A glutamine on one helix of a bacterial cytochrome c marked this site, its polar amide set among hydrophobic side chains and bordered by loops. The binder was a nanobody, numbered here sequentially along its chain, as is the target. All structures and binding effects were computed, not measured, and may be mistaken.

Target sequence: MKKVERGRYLVRIAGCNDCHTPGYLLGEGKVPEHLWLTGDKFGWRGPWGTTYASNLRLFVNAMTEDQWVAAARLLKARPPMPWFGLNSMHEEDLRALHQFIRHLGPAGEAAPAYVPPDQEPKPPYALFPSPPKEERK

Starting nanobody: QVQLVESGGGLVQPGGSLRLSCAASGSISRFASVGWYRQAPGEQRESVASMFNYGLIYYADSVKGRFTISRDNAKNTVALQMNSLKPEDTAVYYCHAASVAGGRIARYWGQGTQVTVSS

Predicted complex (target, then binder):
Amino acid sequence: MKKVERGRYLVRIAGCNDCHTPGYLLGEGKVPEHLWLTGDKFGWRGPWGTTYASNLRLFVNAMTEDQWVAAARLLKARPPMPWFGLNSMHEEDLRALHQFIRHLGPAGEAAPAYVPPDQEPKPPYALFPSPPKEERK
Amino acid sequence: QVQLVESGGGLVQPGGSLRLSCAASGSISRFASVGWYRQAPGEQRESVASMFNYGLIYYADSVKGRFTISRDNAKNTVALQMNSLKPEDTAVYYCHAASVAGGRIARYWGQGTQVTVSS
């Protein structure tokens, strides 16, 4: 029970809800907990292509605690996911995250798949800043 | 309704190699996880190697460096290459997959294939 409370705290302060919980940022963090971490269909587009925040309720719950710890150590993702934060997290905190997300249980649908840079994703998506267009002749 | 069928088990001497294969009746590209578990007599089933979304691969500490998991999405197969086999690797090996739909995780198991490492 203490690890579940620790995991809840970590989800809040590490920013997991910011992208993985639809409406979290625009709702000022006022999203009911049963809706947390279900991933988002909102794309993040830049030079890397278009990425989507995965449904952690499905991704993490498909793993055992040991599998999650190993995966978090090795995760490498595309922007804007700050994967290096998970690589650096103490093992005890990674286990707390798993216990909290398991406590929430599976929910929602899988997030959309990554779209390579040479393909156009379905809206909606945010486009990361690009250089101003040059004036045409 | 996914069916998983393992093959490639058998008797091998210590230091030998085996390649296990798992054929799936549905597209494996849609699974949240695919992999291999094993169970020795009197022991609990343990994860040996698994592939997850985003290119993540898990190996149990006891098999790291000796076993390699791979998948062929076109053939709907998952393979486990087992090198430098030890008597401790003797177990029934099960193909496992998990799919996600409607807010639930569905788990599928194969029938198992026996691997015996004995001199």

In the starting model, that glutamine, the target's Q67, formed hydrogen bonds with the binder's S47 and S50. The binder's CDR2 lay against target residues including F59, M63, A70, A71 and L75, while CDR3 reached L58, N61, A62 and the loop from P106 to G108. Each step was compared with the baseline, the best design up to then.

## Step 1: S33Y and L56V

Given S33Y in CDR1 and L56V in CDR2, the variant was expected to bind far less well than the baseline. S33 had only grazed the target's A62, while L56 had packed against F59, A71 and L75. No reliable pose emerged. A bulky tyrosine may have crowded the interface, but the replacements were not separated, and neither was kept.

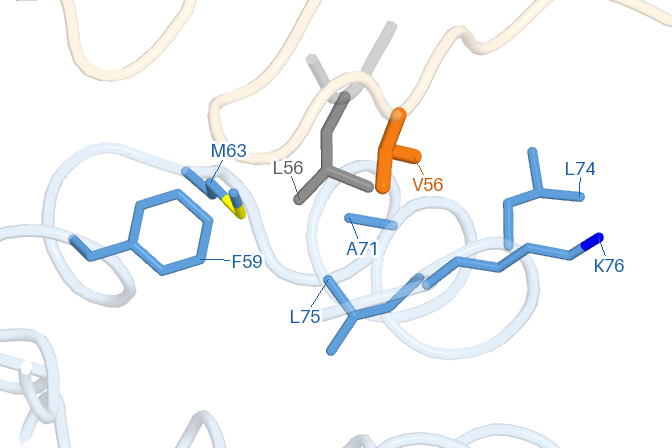
L56V near target F59, A71 and L75, with the old side chain gray, the new one orange and target residues blue. These views use one predicted model apiece and draw its polar contacts as dashes; only those that persist from model to model count as bonds in the text.

## Step 2: L56V and R107K

The model's guess was that L56V with R107K in CDR3 left binding about unchanged. The shorter valine kept the target's A71 but lost F59 and L75. Lysine gave up arginine's hydrogen bond to the backbone of target N61 and sat near the like charge of target R102. The baseline stayed. Since valine was tolerated here, S33Y became the likelier cause of the previous result.

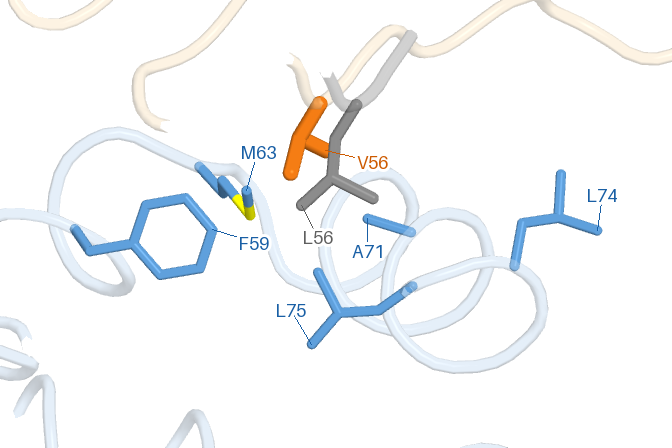
L56V among target F59, M63, A71, L74 and L75.

## Step 3: Y58E

For Y58E in CDR2, the computed outcome was strongly negative for binding. The tyrosine had rested on the target's Q67 and A70, and the glutamate variant could not be placed with confidence. Losing a broad ring against the helix was a plausible cause, perhaps compounded by bringing an acid near target D66. Y58 was retained.

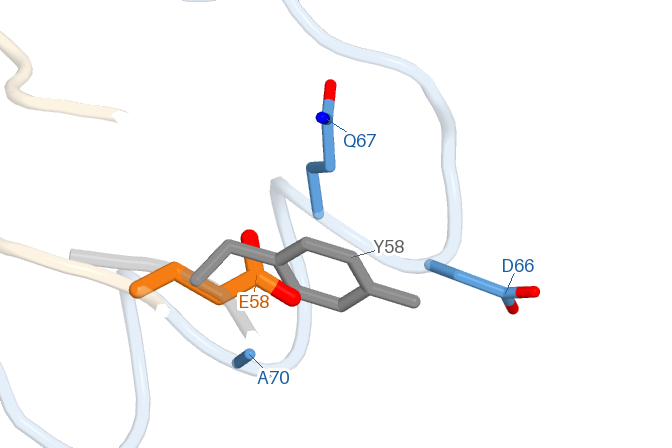
Y58E beside target D66, Q67 and A70.

## Step 4: Y58K and G103A

With Y58K and the CDR3 replacement G103A in place, the binder was predicted to underperform the baseline badly. Y58 had covered the target's Q67 and A70, and G103 had made a backbone-to-backbone hydrogen bond with target G108. With no dependable pose, the loss could not be assigned to either replacement, and both were dropped.

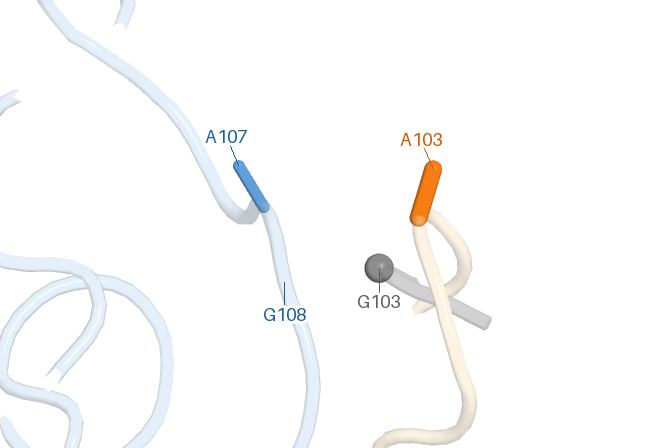
G103A near target A107 and G108, with the variant laid onto the earlier design's pose.

## Step 5: S50L

S50L in CDR2 was flagged as probably much looser than the baseline in predicted binding. The serine hydroxyl had hydrogen-bonded to the target's Q67, and the variant yielded no convincing pose. Leucine cannot make that side-chain bond and needs more room, so the position seemed to suit a small polar residue. S50 stayed.

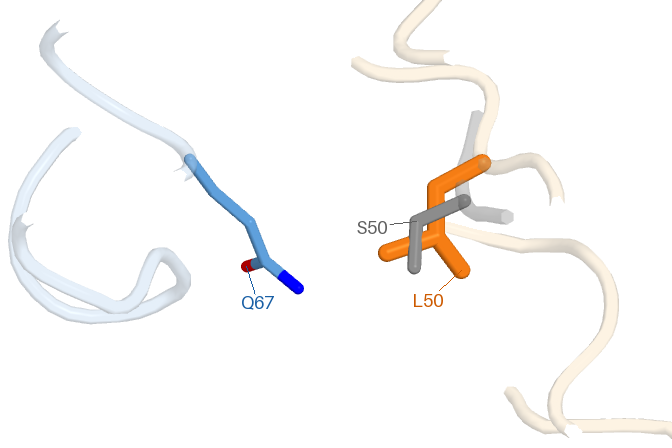
S50L next to target Q67.

## Step 6: G102T

When it came to G102T in CDR3, predicted binding got much better. Glycine and threonine alike only brushed the target's G108 and E109, so the contacts did not explain the gain. Threonine restricts the backbone more than glycine and may have steadied the loop. This variant became the baseline.

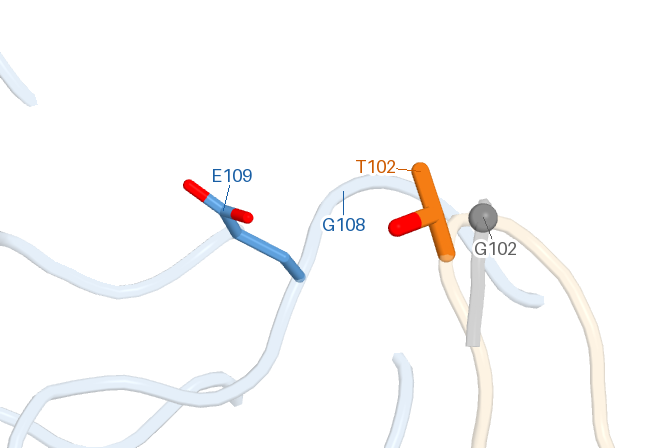
G102T alongside target G108 and E109.

## Step 7: I105A

Given I105A in CDR3, the variant was expected to fall far short of the baseline. Isoleucine had packed against the target's L58, N61, A62 and P106, whereas alanine scarcely reached P106. The binder's V100 picked up N61, A62 and P106, but G103 lost its bond to target G108 and L56 lost target L74. The isoleucine's bulk apparently helped seat the loop, and it was kept.

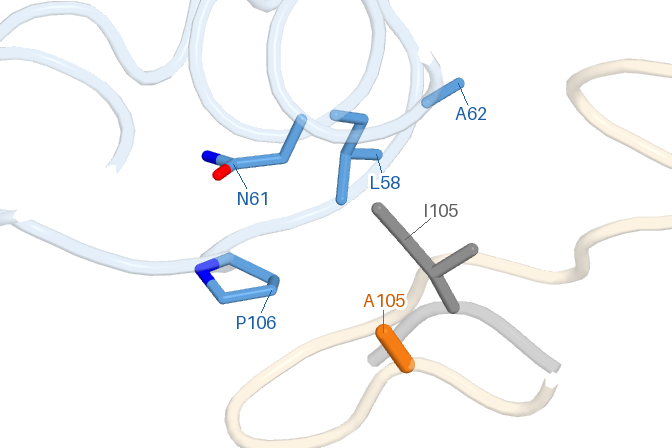
I105A among target L58, N61, A62 and P106.

## Step 8: Y58R

The prediction was that Y58R weakened binding sharply. The tyrosine's packing on target Q67 and A70 gave way to a model with no trustworthy pose. Arginine might have paired with target D66, yet acidic and basic replacements had now both fared poorly. That pointed to a need for the uncharged ring, and Y58 remained.

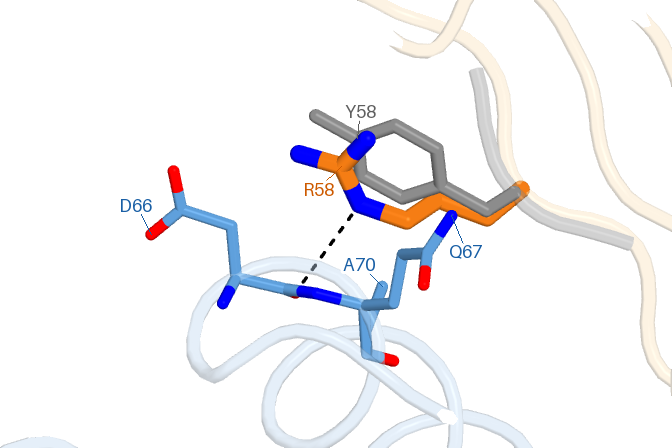
Y58R beside target D66, Q67 and A70.

## Step 9: N53E and A101G

For N53E in CDR2 with A101G in CDR3, the computed outcome was positive for binding. In this baseline N53 had only skimmed the target's F59, and the longer glutamate packed against it. Position 101 stayed at the fringe of target L58 and G108. The added packing was a possible explanation, but neither replacement was tested alone. Both were carried forward.

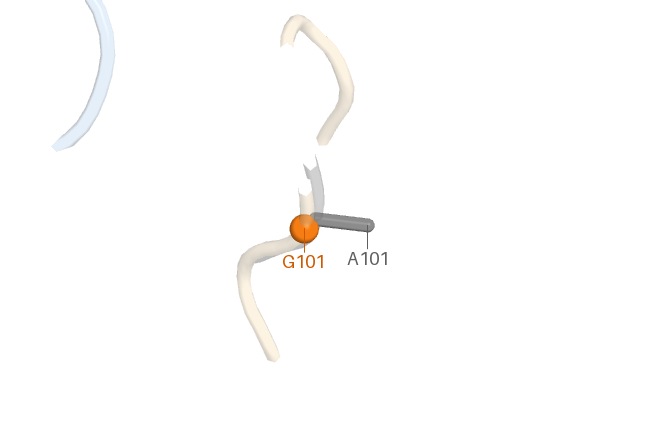
A101G, with no target residue close enough to be drawn.

## Step 10: L56R

With L56R in place, the modelled binder appeared to bind far worse than the baseline. Leucine had nestled against the target's F59, A71, L74 and L75, while arginine made only glancing contact with A71, L75 and K76. The binder's Y54 also lost F59, although I105 gained target L58. A hydrophobic patch edged by a lysine probably suited a positive charge poorly, and L56 was retained.

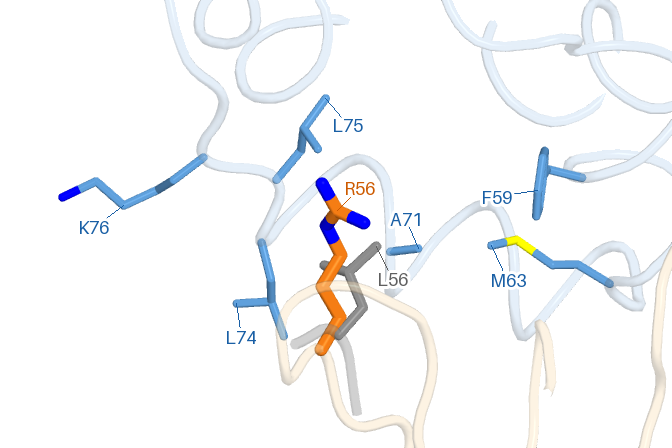
L56R among target F59, A71, L74, L75 and K76.

## Step 11: G101L and G103L

The CDR3 pair G101L and G103L was flagged as probably far looser than the baseline in predicted binding. G101 had hardly touched the target's L58 and G108, while G103 had bonded to the G108 backbone. No credible pose was found. Leucines may have crowded or reshaped the loop, though this step could not say which mattered. Both glycines stayed.

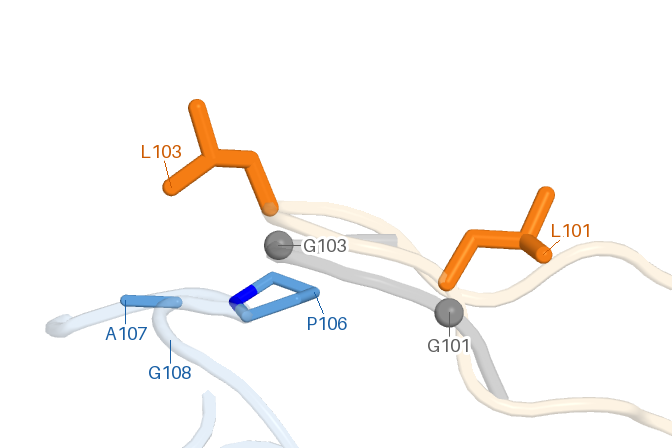
G103L and G101L near target P106, A107 and G108.

## Step 12: R107Y

As for R107Y, predicted binding got worse. Tyrosine preserved a hydrogen bond to the backbone of target N61. Elsewhere, the binder's I105 gained target L58 and T102 lost target E109. Lysine had been tolerated in step 2 without the N61 bond, so that bond did not explain the results. A flexible, basic side chain may simply have fitted better, and R107 was kept.

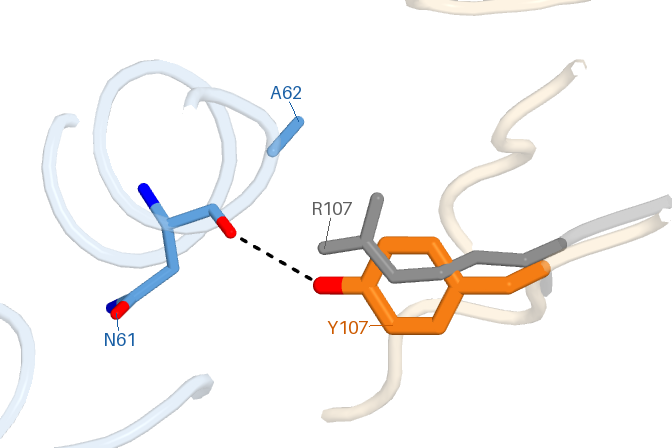
R107Y beside target N61 and A62.

## Step 13: I105A

Given I105A on the newer baseline, the variant was expected to bind much more weakly. Packing on the target's N61, A62 and P106 shrank to a faint touch on P106. The binder's V100 gained N61 and A62, and Y54 gained target S54. However, the G103 bond to target G108 disappeared again, as did L56's contact with L74 and T102's with E109. Neighbors seemed unable to stand in for I105, which stayed.

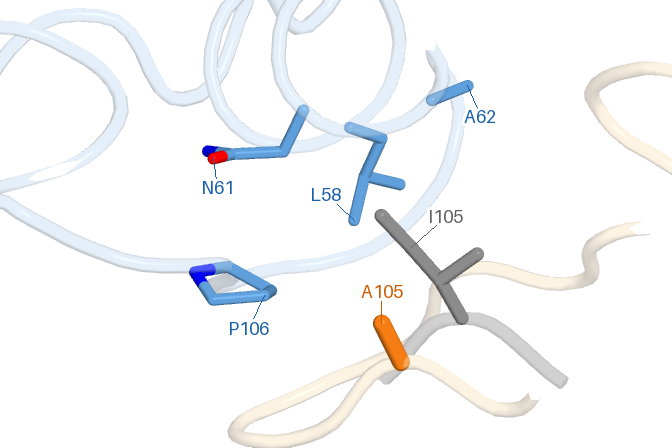
I105A with target L58, N61, A62 and P106.

## Step 14: G103L

The model's guess was that G103L alone weakened binding greatly. The backbone bond to target G108 vanished, and leucine merely grazed P106. The binder's L56, T102 and I105 lost target L74, E109 and A62 respectively, while Y54 gained S54. Glycine probably allowed a close backbone approach that a side chain obstructed, which could also account for step 11. G103 was retained.

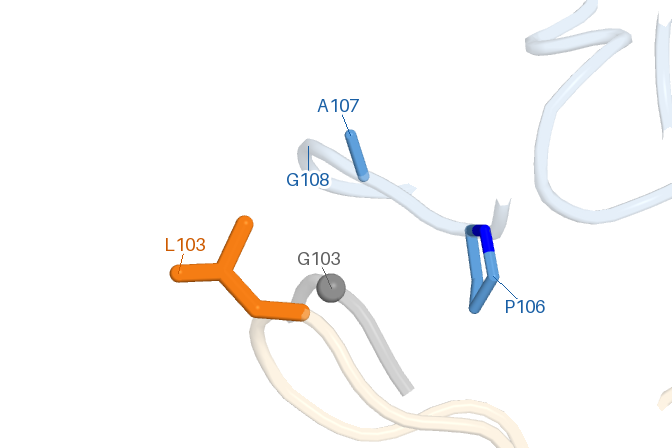
G103L near target P106, A107 and G108.

## Step 15: V100Y

For V100Y in CDR3, the computed outcome was favorable for binding. Both residues packed on the target's L58, and the binder's I105 lost its contact with P106. No new partner explained the gain, though the larger ring may have covered the leucine more fully. This variant became the baseline.

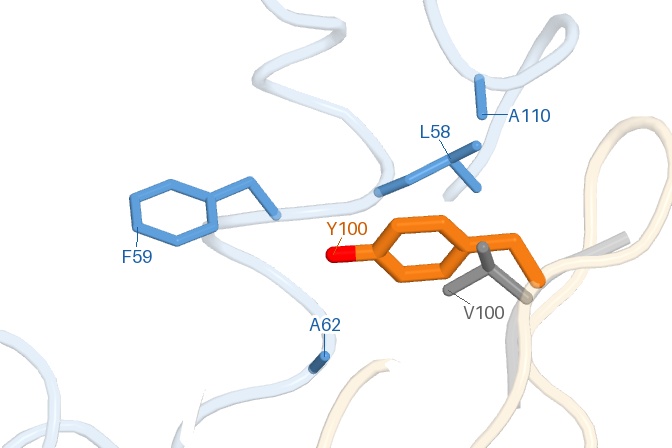
V100Y among target L58, F59, A62 and A110.

## Step 16: Y100Q

With Y100Q in place, the binder was predicted to trail the baseline by a wide margin. Glutamine still packed on the target's L58, while the binder's Y58 lost contact with target D66. Touching L58 was evidently not enough, and a flexible polar amide was probably a poorer partner for it than an aromatic ring. Y100 stayed.

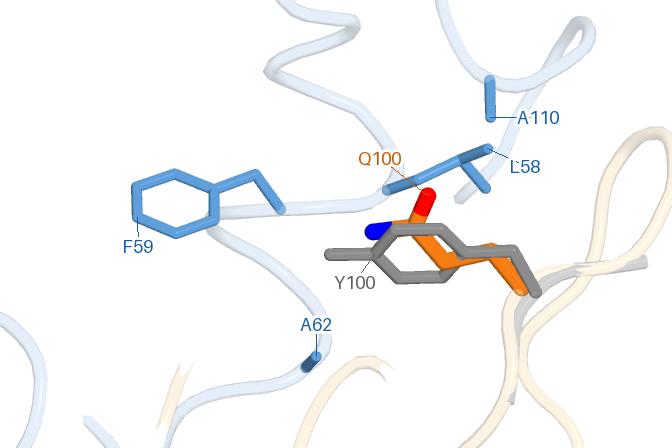
Y100Q among target L58, F59, A62 and A110.

## Step 17: G101M

G101M was flagged as probably indistinguishable from the baseline in predicted binding. Like glycine, methionine barely reached the target's L58 and G108, and the binder's T102 lost its packing on E109. The position seemed to have room for a long side chain but little use for one. The baseline was unchanged.

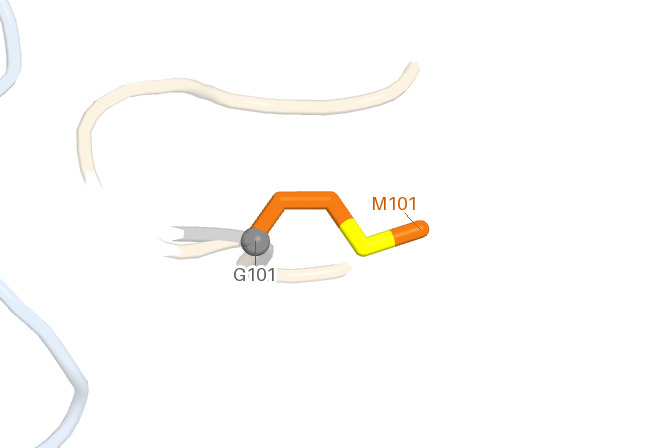
G101M, with no target residue near enough to be drawn.

## Step 18: E53Y

When it came to E53Y, predicted binding got worse. Glutamate had packed on the target's F59, but tyrosine only brushed it, even as the binder's Y100 gained target A110. The rigid ring may have been unable to settle against F59 as a flexible chain could. E53 was kept.

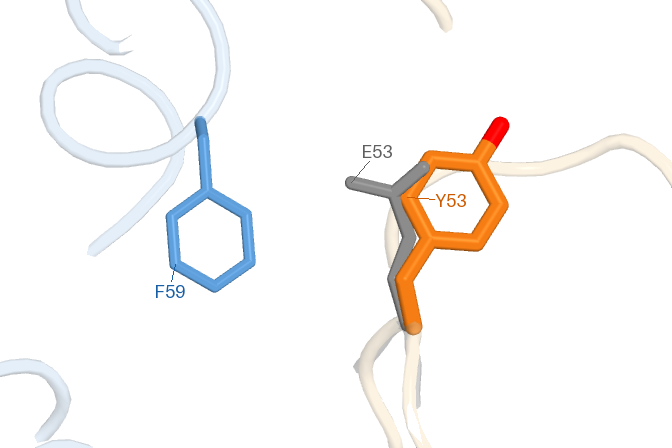
E53Y beside target F59.

## The design and the site

The best design was the baseline from step 15, carrying N53E, V100Y, A101G and G102T. It was predicted to bind far better than the start, with a confidently modelled interface.

Final nanobody: QVQLVESGGGLVQPGGSLRLSCAASGSISRFASVGWYRQAPGEQRESVASMFEYGLIYYADSVKGRFTISRDNAKNTVALQMNSLKPEDTAVYYCHAASYGTGRIARYWGQGTQVTVSS

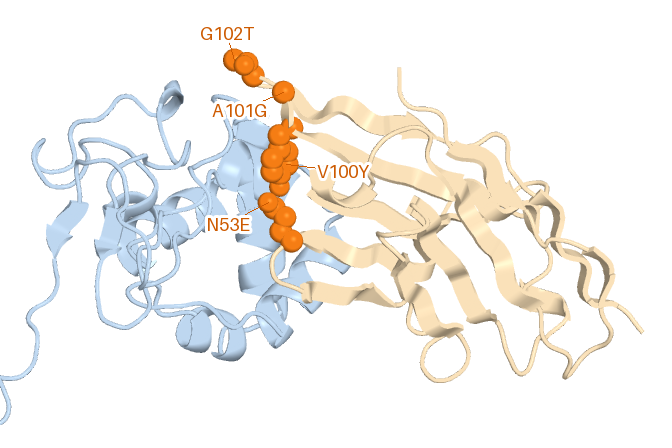
The whole final complex, with the target pale blue, the binder pale orange and side chains that differ from the start as orange spheres.

Around the target's Q67, the predictions favored hydrogen bonds and aromatic cover. The binder's Y37, S47 and S50 bonded to it in the final model, while F52 and Y58 packed against it. Of these, only positions 50 and 58 were varied, and they preferred the small serine to leucine and tyrosine to charged residues. The target's A71, L74 and L75 suited an aliphatic side chain at binder position 56. Target F59 was met by Y54 and by position 53, where glutamate outdid tyrosine.

In CDR3, the predictions favored tyrosine at 100 against target L58, threonine at 102 beside E109, glycine at 103 for the backbone bond to G108, and the bulk of isoleucine at 105 against N61 and A62. Position 101 was permissive, and 107 did better with arginine than with tyrosine despite the nearby target R102. The changes they argued against most strongly were charge at 58, arginine at 56, leucine at 50 or 103, glutamine at 100 and trimming 105 to alanine.